# Edits to a minibinder against a Streptomyces acetyltransferase

The target is a GNAT family N-acetyltransferase from Streptomyces.

Target sequence: MRSGIALRRQIHGHLKNHQGLVLVVAYERGTAVGFGYAFPCSAEHWFGPDLIGGVPEGARTQRLMGLCELAVRPPWQARGIGTQIHTTLINAINPQWSSLLALPSNHRCQDLYTRLGYQHAGQYRNTADGPAFDLLLLRVDHP

Starting binder sequence: MTKEEKKELKKIAKEILKLVKEMKEVIRAGKGFGNYSDEDFLKQVYLLVAAKYVFGVMGERLDFDAENLTEEDLDYVEKKVKKFIKKLDEE

Structure prediction before any mutation:
């Protein structure tokens, strides 16, 4: 059992402002190789006034997860670790919708989210002069 | 906001500034996401999560490309967090 990927949920005690925040760190043989974190959030907070009118009604009214970061160190990429982190976050938060921001130029990440079923739902900038991010949205299927 | 909450936020904000300095040195030494030591990788993880939290308290969004964190990104965080500490001291 020393050759597999270990996924650890971590909650920092000082980060309680985002109630329900989940941090997952992926380890291979004791080496931290990837991470992701997400939190349940309101549509008003996540999408804001400029984008909320353009998302499906379900994403505005049902349980929404904001996926803040998900990354795997390059030597360990393309091994399904990103998918495992994403699945772990989904299972921990149990959302009906998941949303994230991704740079258009980050093709590997865009390809991952496309394979996971995310669709483009708009664009967003942190500041007027900052880079544009693609807003991606996933309807999470639950049996 | 209570006096205790302000004290805790200031402590977290100062830790962010410390991590900004440390990550700038890591980047200047030619290290990146793919070849960080485990310690430097975890420093970046804690920095991004803590910064997200503090920006949330400020009512501001913060989004990075974690795989390509730059000195410019770190300068932006440093500027905002220093301003936030000043605001906490004035209240």
């Amino acid at each position: 059992m020393r050759s597999g990927i270990a996924l650890r949920r971590q909650i920092h005690g000082h980060l309680k402002n985002h109630q329900g925040l989940v941090l997952v760190v992926a380890y291979e043989r004791g080496t931290a190789v990837g991470f992701g974190y997400a939190f349940p959030c309101s549509a008003e907070h996540w999408f804001g006034p400029d984008l909320i009118g353009g998302v499906p009604e379900g994403a505005r009214t049902q349980r929404l997860m904001g996926l803040c970061e998900l990354a795997v160190r390059p030597p360990w990429q393309a091994r399904g670790i990103g998918t495992q982190i994403h699945t772990t976050l989904i299972n921990a938060i149990n959302p009906q919708w998941s949303s994230l921001l991704a740079l258009p130029s980050n093709h590997r990440c865009q390809d991952l989210y496309t394979r996971l079923g995310y669709q483009h739902a708009g664009q967003y900038r942190n500041t007027a002069d900052g880079p544009a991010f693609d807003l991606l949205l996933l309807r999470v299927d639950h049996p | 906001m209570t006096k205790e909450e302000k004290k805790e936020l200031k402590k977290i904000a100062k830790e962010i500034l410390k991590l900004v300095k440390e990550m700038k040195e890591v980047i200047r030494a030619g290290k990146g996401f793919g070849n960080y030591s485990d310690e430097d990788f975890l420093k970046q993880v804690y920095l991004l999560v803590a910064a997200k939290y503090v920006f949330g308290v400020m009512g501001e969004r913060l989004d990075f490309d974690a795989e390509n964190l730059t000195e410019e990104d770190l300068d932006y965080v440093e500027k905002k967090v220093k301003k936030f500490i000043k605001k906490l001291d004035e209240e």

All structures and binding changes described here are computed predictions, not laboratory measurements.

## The surface around target Phe35 and Arg73

The first mutant carries F33R. Binder Phe33, in a loop, rests against target Phe35 and Ala71 through Pro74, and its backbone hydrogen-bonds to Arg73. Predicted binding is weaker than for the parent sequence, which is retained. The mutant has no reliable bound position. A positive charge probably suits neither this largely nonpolar patch nor the neighbouring target Arg73.

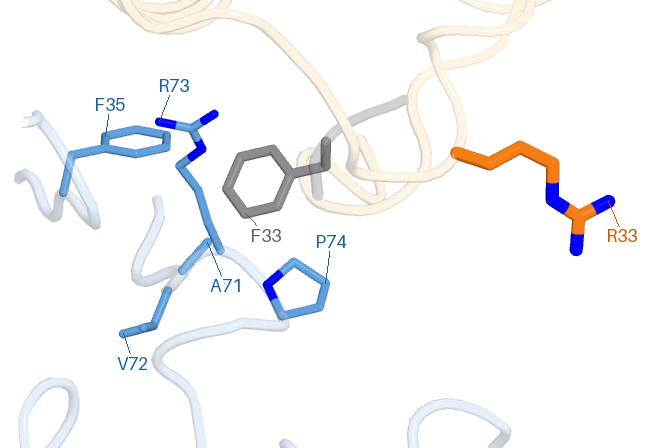
F33R, overlaid on the earlier pose, near target Phe35 and Ala71 through Pro74, with the old side chain gray, the new one orange and target residues blue. The close-ups each come from a single predicted structure, whose polar contacts are dashed; the description keeps to bonds found in a majority of the models.

F41L alters helix 2, where binder Phe41 lies against target Ala32, Gly34, Phe35 and Arg73. Modelled binding goes down, and the edit is dropped. Again no dependable pose emerges. Leucine is hydrophobic too, so the site may need the broad, flat ring to cover the strand at Gly34.

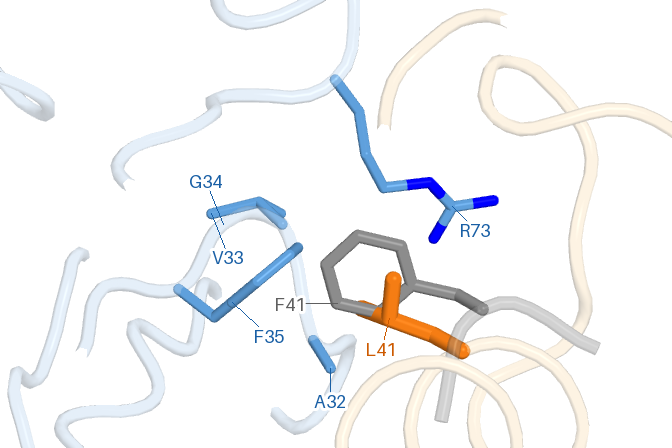
F41L beside target Ala32 through Phe35 and Arg73.

## The loops flanking helix 2

D63Q changes binder Asp63, a loop residue touching target Leu101. In silico, the edit should raise affinity greatly, and the mutant becomes the parent sequence. Gln63 hydrogen-bonds to the backbones of target Cys68 and Leu101 and packs against Leu101 and Phe133, while its own backbone bonds to Asn126. The longer, neutral amide can donate hydrogen bonds that aspartate cannot, and it likely costs less to bury among nonpolar groups.

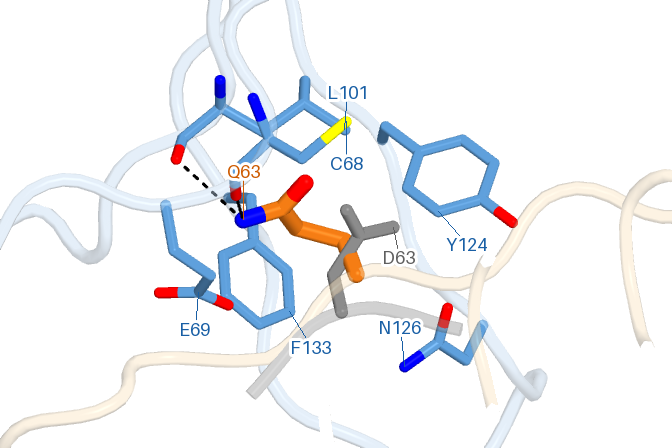
D63Q among target Cys68, Glu69, Leu101, Tyr124, Asn126 and Phe133.

Y36M replaces binder Tyr36, whose backbone hydrogen-bonds to target Arg73. Given this edit, the model expects improved binding, and it is carried forward. Met36 keeps the same bond. Nearby, binder Phe33 regains its backbone bond to Arg73 but leaves Pro74, and farther away Gln63 loses its bond to Leu101. These mixed shifts do not clearly explain the gain.

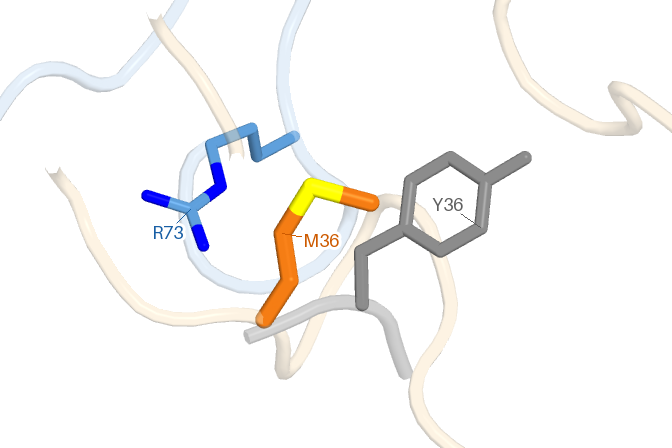
Y36M next to target Arg73.

Q63P substitutes binder Gln63, which packs against target Leu101 and Phe133. The model expects binding to fall, so glutamine stays. Pro63 makes no lasting contact, and binder Arg61 loses its bond to the backbone of target Phe47. Proline lacks glutamine's reach and cannot donate a hydrogen bond, which plausibly leaves the loop less well anchored.

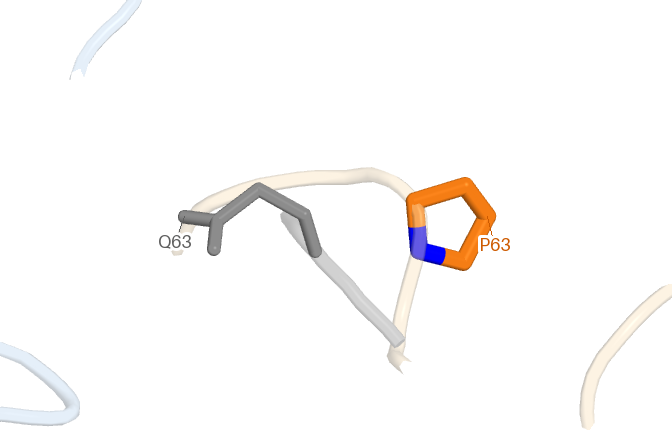
Q63P, with the old binder overlaid on the new pose and no target residue close enough to draw.

The next mutant combines Y46L, R61M and F64Y. Binder Tyr46 touches target His12, Arg61 bonds to the Phe47 backbone and lies on Tyr124, and Phe64 grazes Glu69. The predicted result is a loss relative to the parent sequence, and none of the edits is kept. Leu46 loses contact, Met61 packs against target Leu101 and Tyr124 without the hydrogen bond, and Tyr64 remains peripheral. The lost ring at 46 or the lost donor at 61 could be responsible, but the effects cannot be separated.

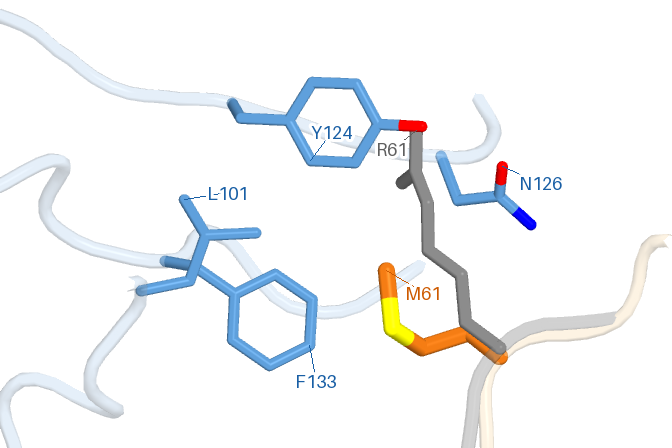
R61M, with the old binder overlaid on the new pose, near target Leu101, Tyr124, Asn126 and Phe133.

## Along helix 2

F41I, K52E and E67D come together. Binder Phe41 covers target Ala32, Gly34, Phe35 and Arg73, Lys52 lies against Tyr37 and Cys68, and Glu67 forms a salt bridge with Arg108. Computed binding goes down sharply, and the parent sequence stands. Ile41 reaches only Ala32 and Arg73, Glu52 keeps only Cys68, and the shorter Asp67 loses the salt bridge. Any of these may contribute, although the reduced coverage at 41 agrees with the leucine result.

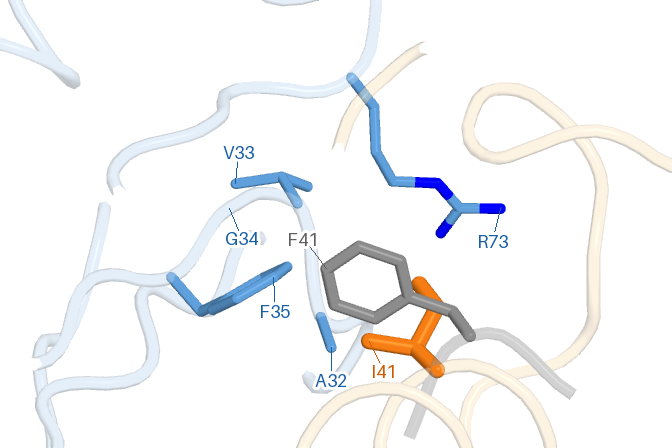
F41I beside target Ala32 through Phe35 and Arg73.

F41Q alone puts an amide in place of binder Phe41 and its contacts around target Gly34. In silico, this should lower affinity greatly, and it is discarded. No trustworthy pose is found. Glutamine offers neither the ring's area nor its nonpolar character, which may be why it fares worse than leucine.

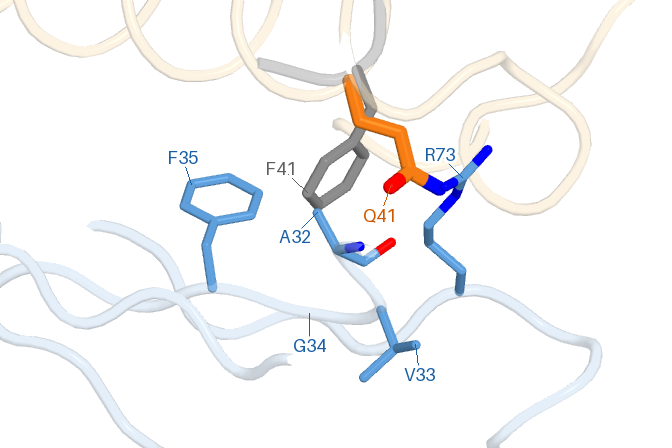
F41Q, overlaid on the earlier pose, beside target Ala32 through Phe35 and Arg73.

Another mutant joins N35D, A50K and K52G. Binder Asn35 and Ala50 only brush target Arg73 and Leu15, respectively, while Lys52 packs against Tyr37 and Cys68. The model expects improved binding, and all three edits enter the parent sequence. Asp35 and Gly52 make only glancing contact, and Lys50 makes none that persists. Elsewhere, binder Tyr46 gains a hydrogen bond to target Gln10 and packing on Leu23, and Leu9 meets Leu15, although Asp38 loses its salt bridge with Arg73. Removing the lysine at 52 might let the helix settle differently, but no edit can be credited individually.

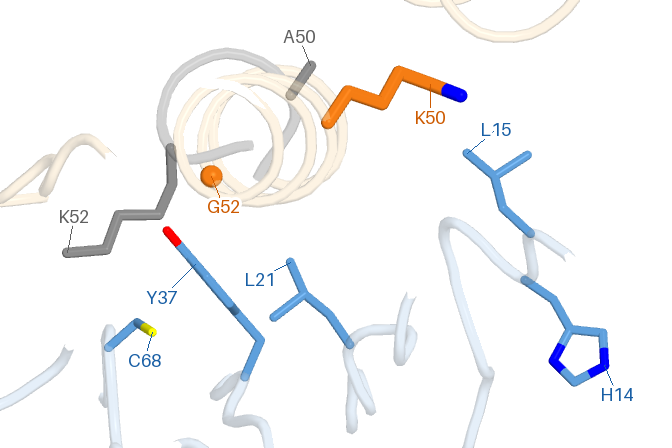
K52G and A50K near target His14, Leu15, Leu21, Tyr37 and Cys68.

V20A, D38Q and L62P follow as a set. Binder Val20 and Leu62 have no stable target contact, whereas Asp38 touches Thr31 and Ala32 and bonds to the Ala32 backbone. The model expects binding to rise, and the set is adopted. Gln38 bonds to the backbones of both target Gly30 and Ala32, Pro62 grazes Asn126, and Ala20 stays clear. Glutamine's extra reach and ability to donate hydrogen bonds offer a plausible explanation, though the edit is not tested alone.

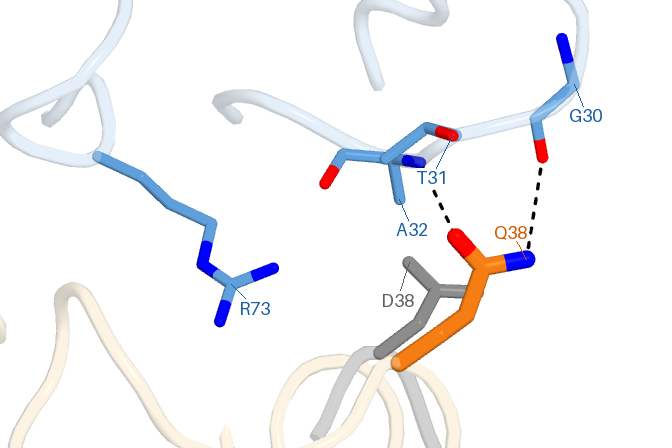
D38Q near target Gly30, Thr31, Ala32 and Arg73.

V57I enlarges binder Val57, which rests on target His18. The predicted result is rough parity with the parent sequence, so valine remains. Ile57 touches the same histidine, and its extra carbon apparently finds nothing more to cover.

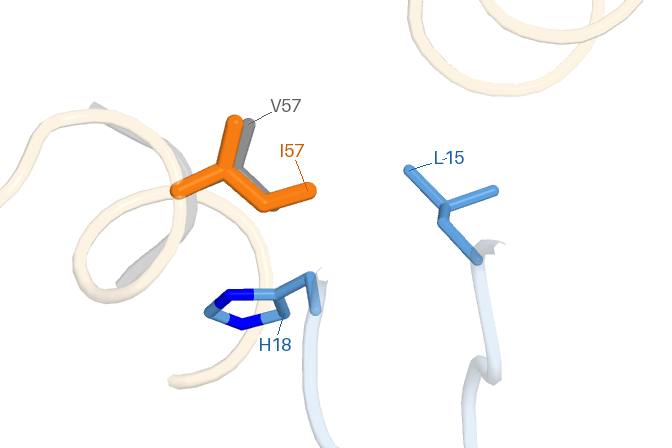
V57I near target Leu15 and His18.

## The rim and core of the interface

E8D, D35S and R61K are made together. Binder Glu8 touches target Leu15, Asp35 skims Arg73, and Arg61 bonds to the Trp46 backbone while packing against Trp46 and Tyr124. Modelled binding stays about level, and the edits are set aside. Asp8 loses contact and Ser35 remains marginal, while Lys61 preserves arginine's interactions and adds Leu101. Lysine seems able to fill the same role, unless opposing effects cancel.

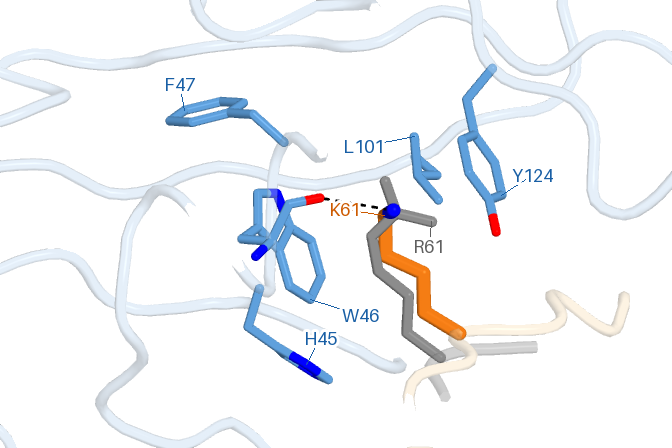
R61K among target His45, Trp46, Phe47, Leu101 and Tyr124.

P62Y changes binder Pro62, which is only just in contact with target Asn126. In silico, the edit should raise affinity, and the mutant becomes the parent sequence. Tyr62 packs against Asn126, and binder Phe33, Phe41 and Val49 pick up contacts with target Val72, Val33 and Leu21, respectively. The ring probably gives the asparagine a broader surface to lie on, and removing proline may also relax the loop.

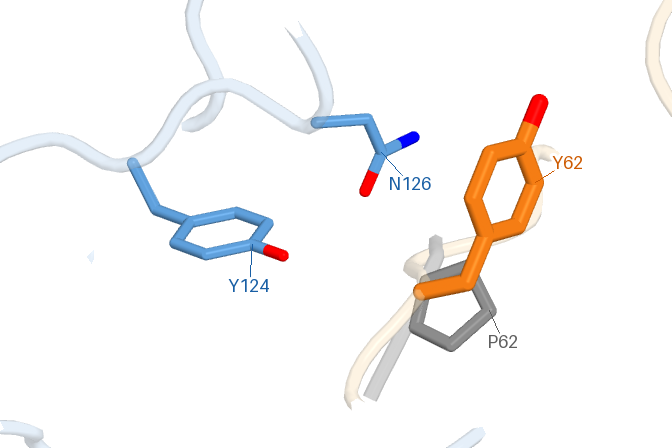
P62Y beside target Tyr124 and Asn126.

V45M lengthens binder Val45, which sits on target Leu23 and Phe35. The model expects essentially unaltered binding, and valine is kept. Met45 additionally reaches Val25, but binder Gln38 loses its bond to target Ala32, and Leu42 and Leu48 lose packing. The added bulk appears to trade one set of contacts for another.

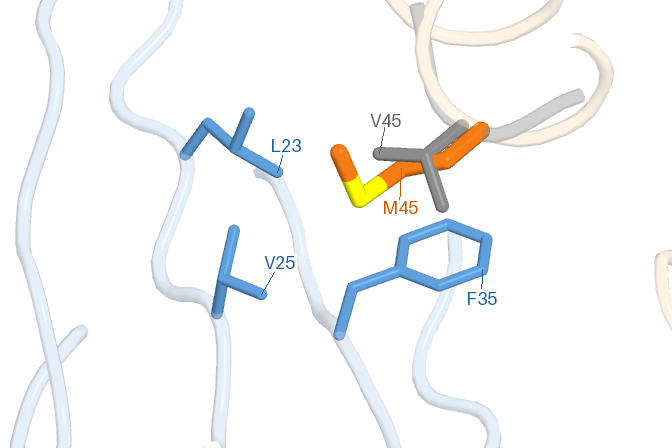
V45M against target Leu23, Val25 and Phe35.

E8K reverses the charge of binder Glu8 in helix 1, which has no persistent target contact in the current parent sequence. The model expects binding to hold, and the edit is not adopted. Lys8 hydrogen-bonds to the backbone of target His14, but a bond at the rim likely gains little over bonding to water.

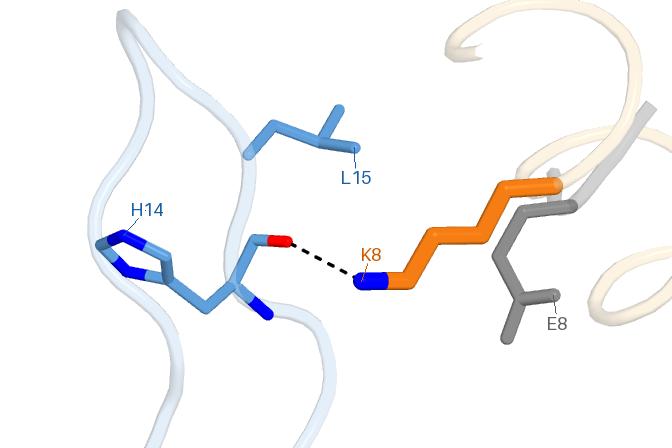
E8K near target His14 and Leu15.

F33E, V49M and G59N are combined. Binder Phe33 spans target Phe35 and Ala71 through Pro74, Val49 packs against His12, Leu21, Leu23 and Tyr37, and Gly59 grazes His45. The predicted result is a loss, so the parent sequence is unchanged. Glu33 retains only Pro74, whereas Met49 keeps valine's partners and Asn59 gains a hydrogen bond to His45. Loss of the ring at 33 is the likeliest cause, in line with F33R, although this mutant does not isolate it.

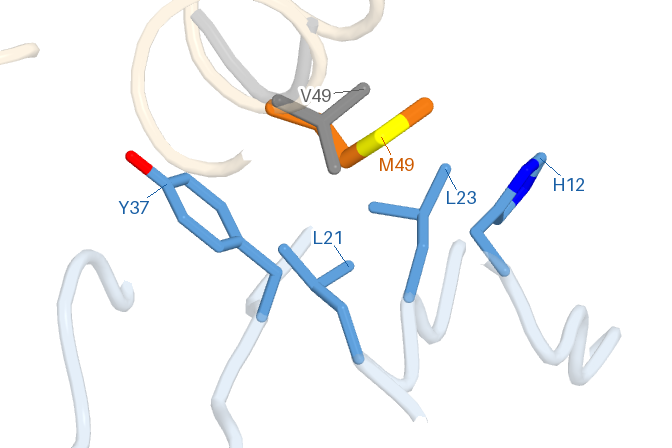
V49M among target His12, Leu21, Leu23 and Tyr37.

## The complex as a whole

The best design carries V20A, N35D, Y36M, D38Q, A50K, K52G, L62Y (by way of proline) and D63Q. It is predicted to bind far better than the starting design, with a confidently modelled interface.

Final binder sequence: MTKEEKKELKKIAKEILKLAKEMKEVIRAGKGFGDMSQEDFLKQVYLLVKAGYVFGVMGERYQFDAENLTEEDLDYVEKKVKKFIKKLDEE

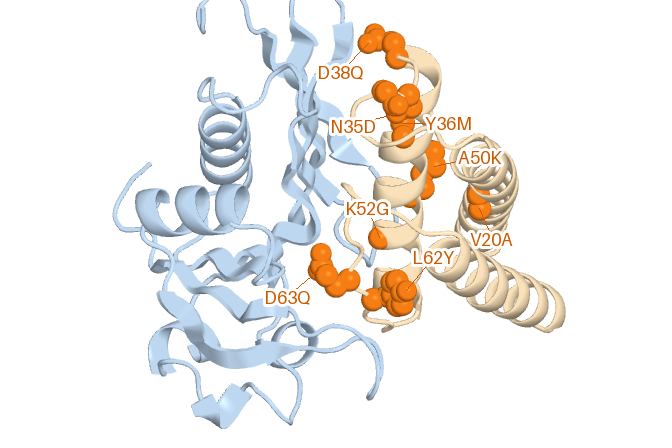
The final complex, with the target pale blue, the binder pale orange and side chains that differ from the start shown as orange spheres.

The predictions favor phenylalanine at binder positions 33 and 41, covering the target surface around Phe35 and Arg73. Every mutant with a charge at 33, or an aliphatic or polar residue at 41, fares worse. Binder Val45, Leu48 and Val49 continue the nonpolar face over target Leu21, Leu23, Phe35 and Tyr37, with Tyr46 reaching Gln10 and His12. Extra bulk at 45 or 57 brings no predicted benefit, nor does lysine at 8.

In the loop after helix 2, the predictions most clearly favor glutamine at 63 over aspartate or proline, as it combines hydrogen bonding with packing on target Leu101 and Phe133. They also favor tyrosine over proline at 62, against Asn126, and methionine over tyrosine at 36. Evidence from combined edits more tentatively supports glutamine at 38 for bonding to the target backbone, arginine or lysine at 61, and a glutamate at 67 that is long enough to reach target Arg108.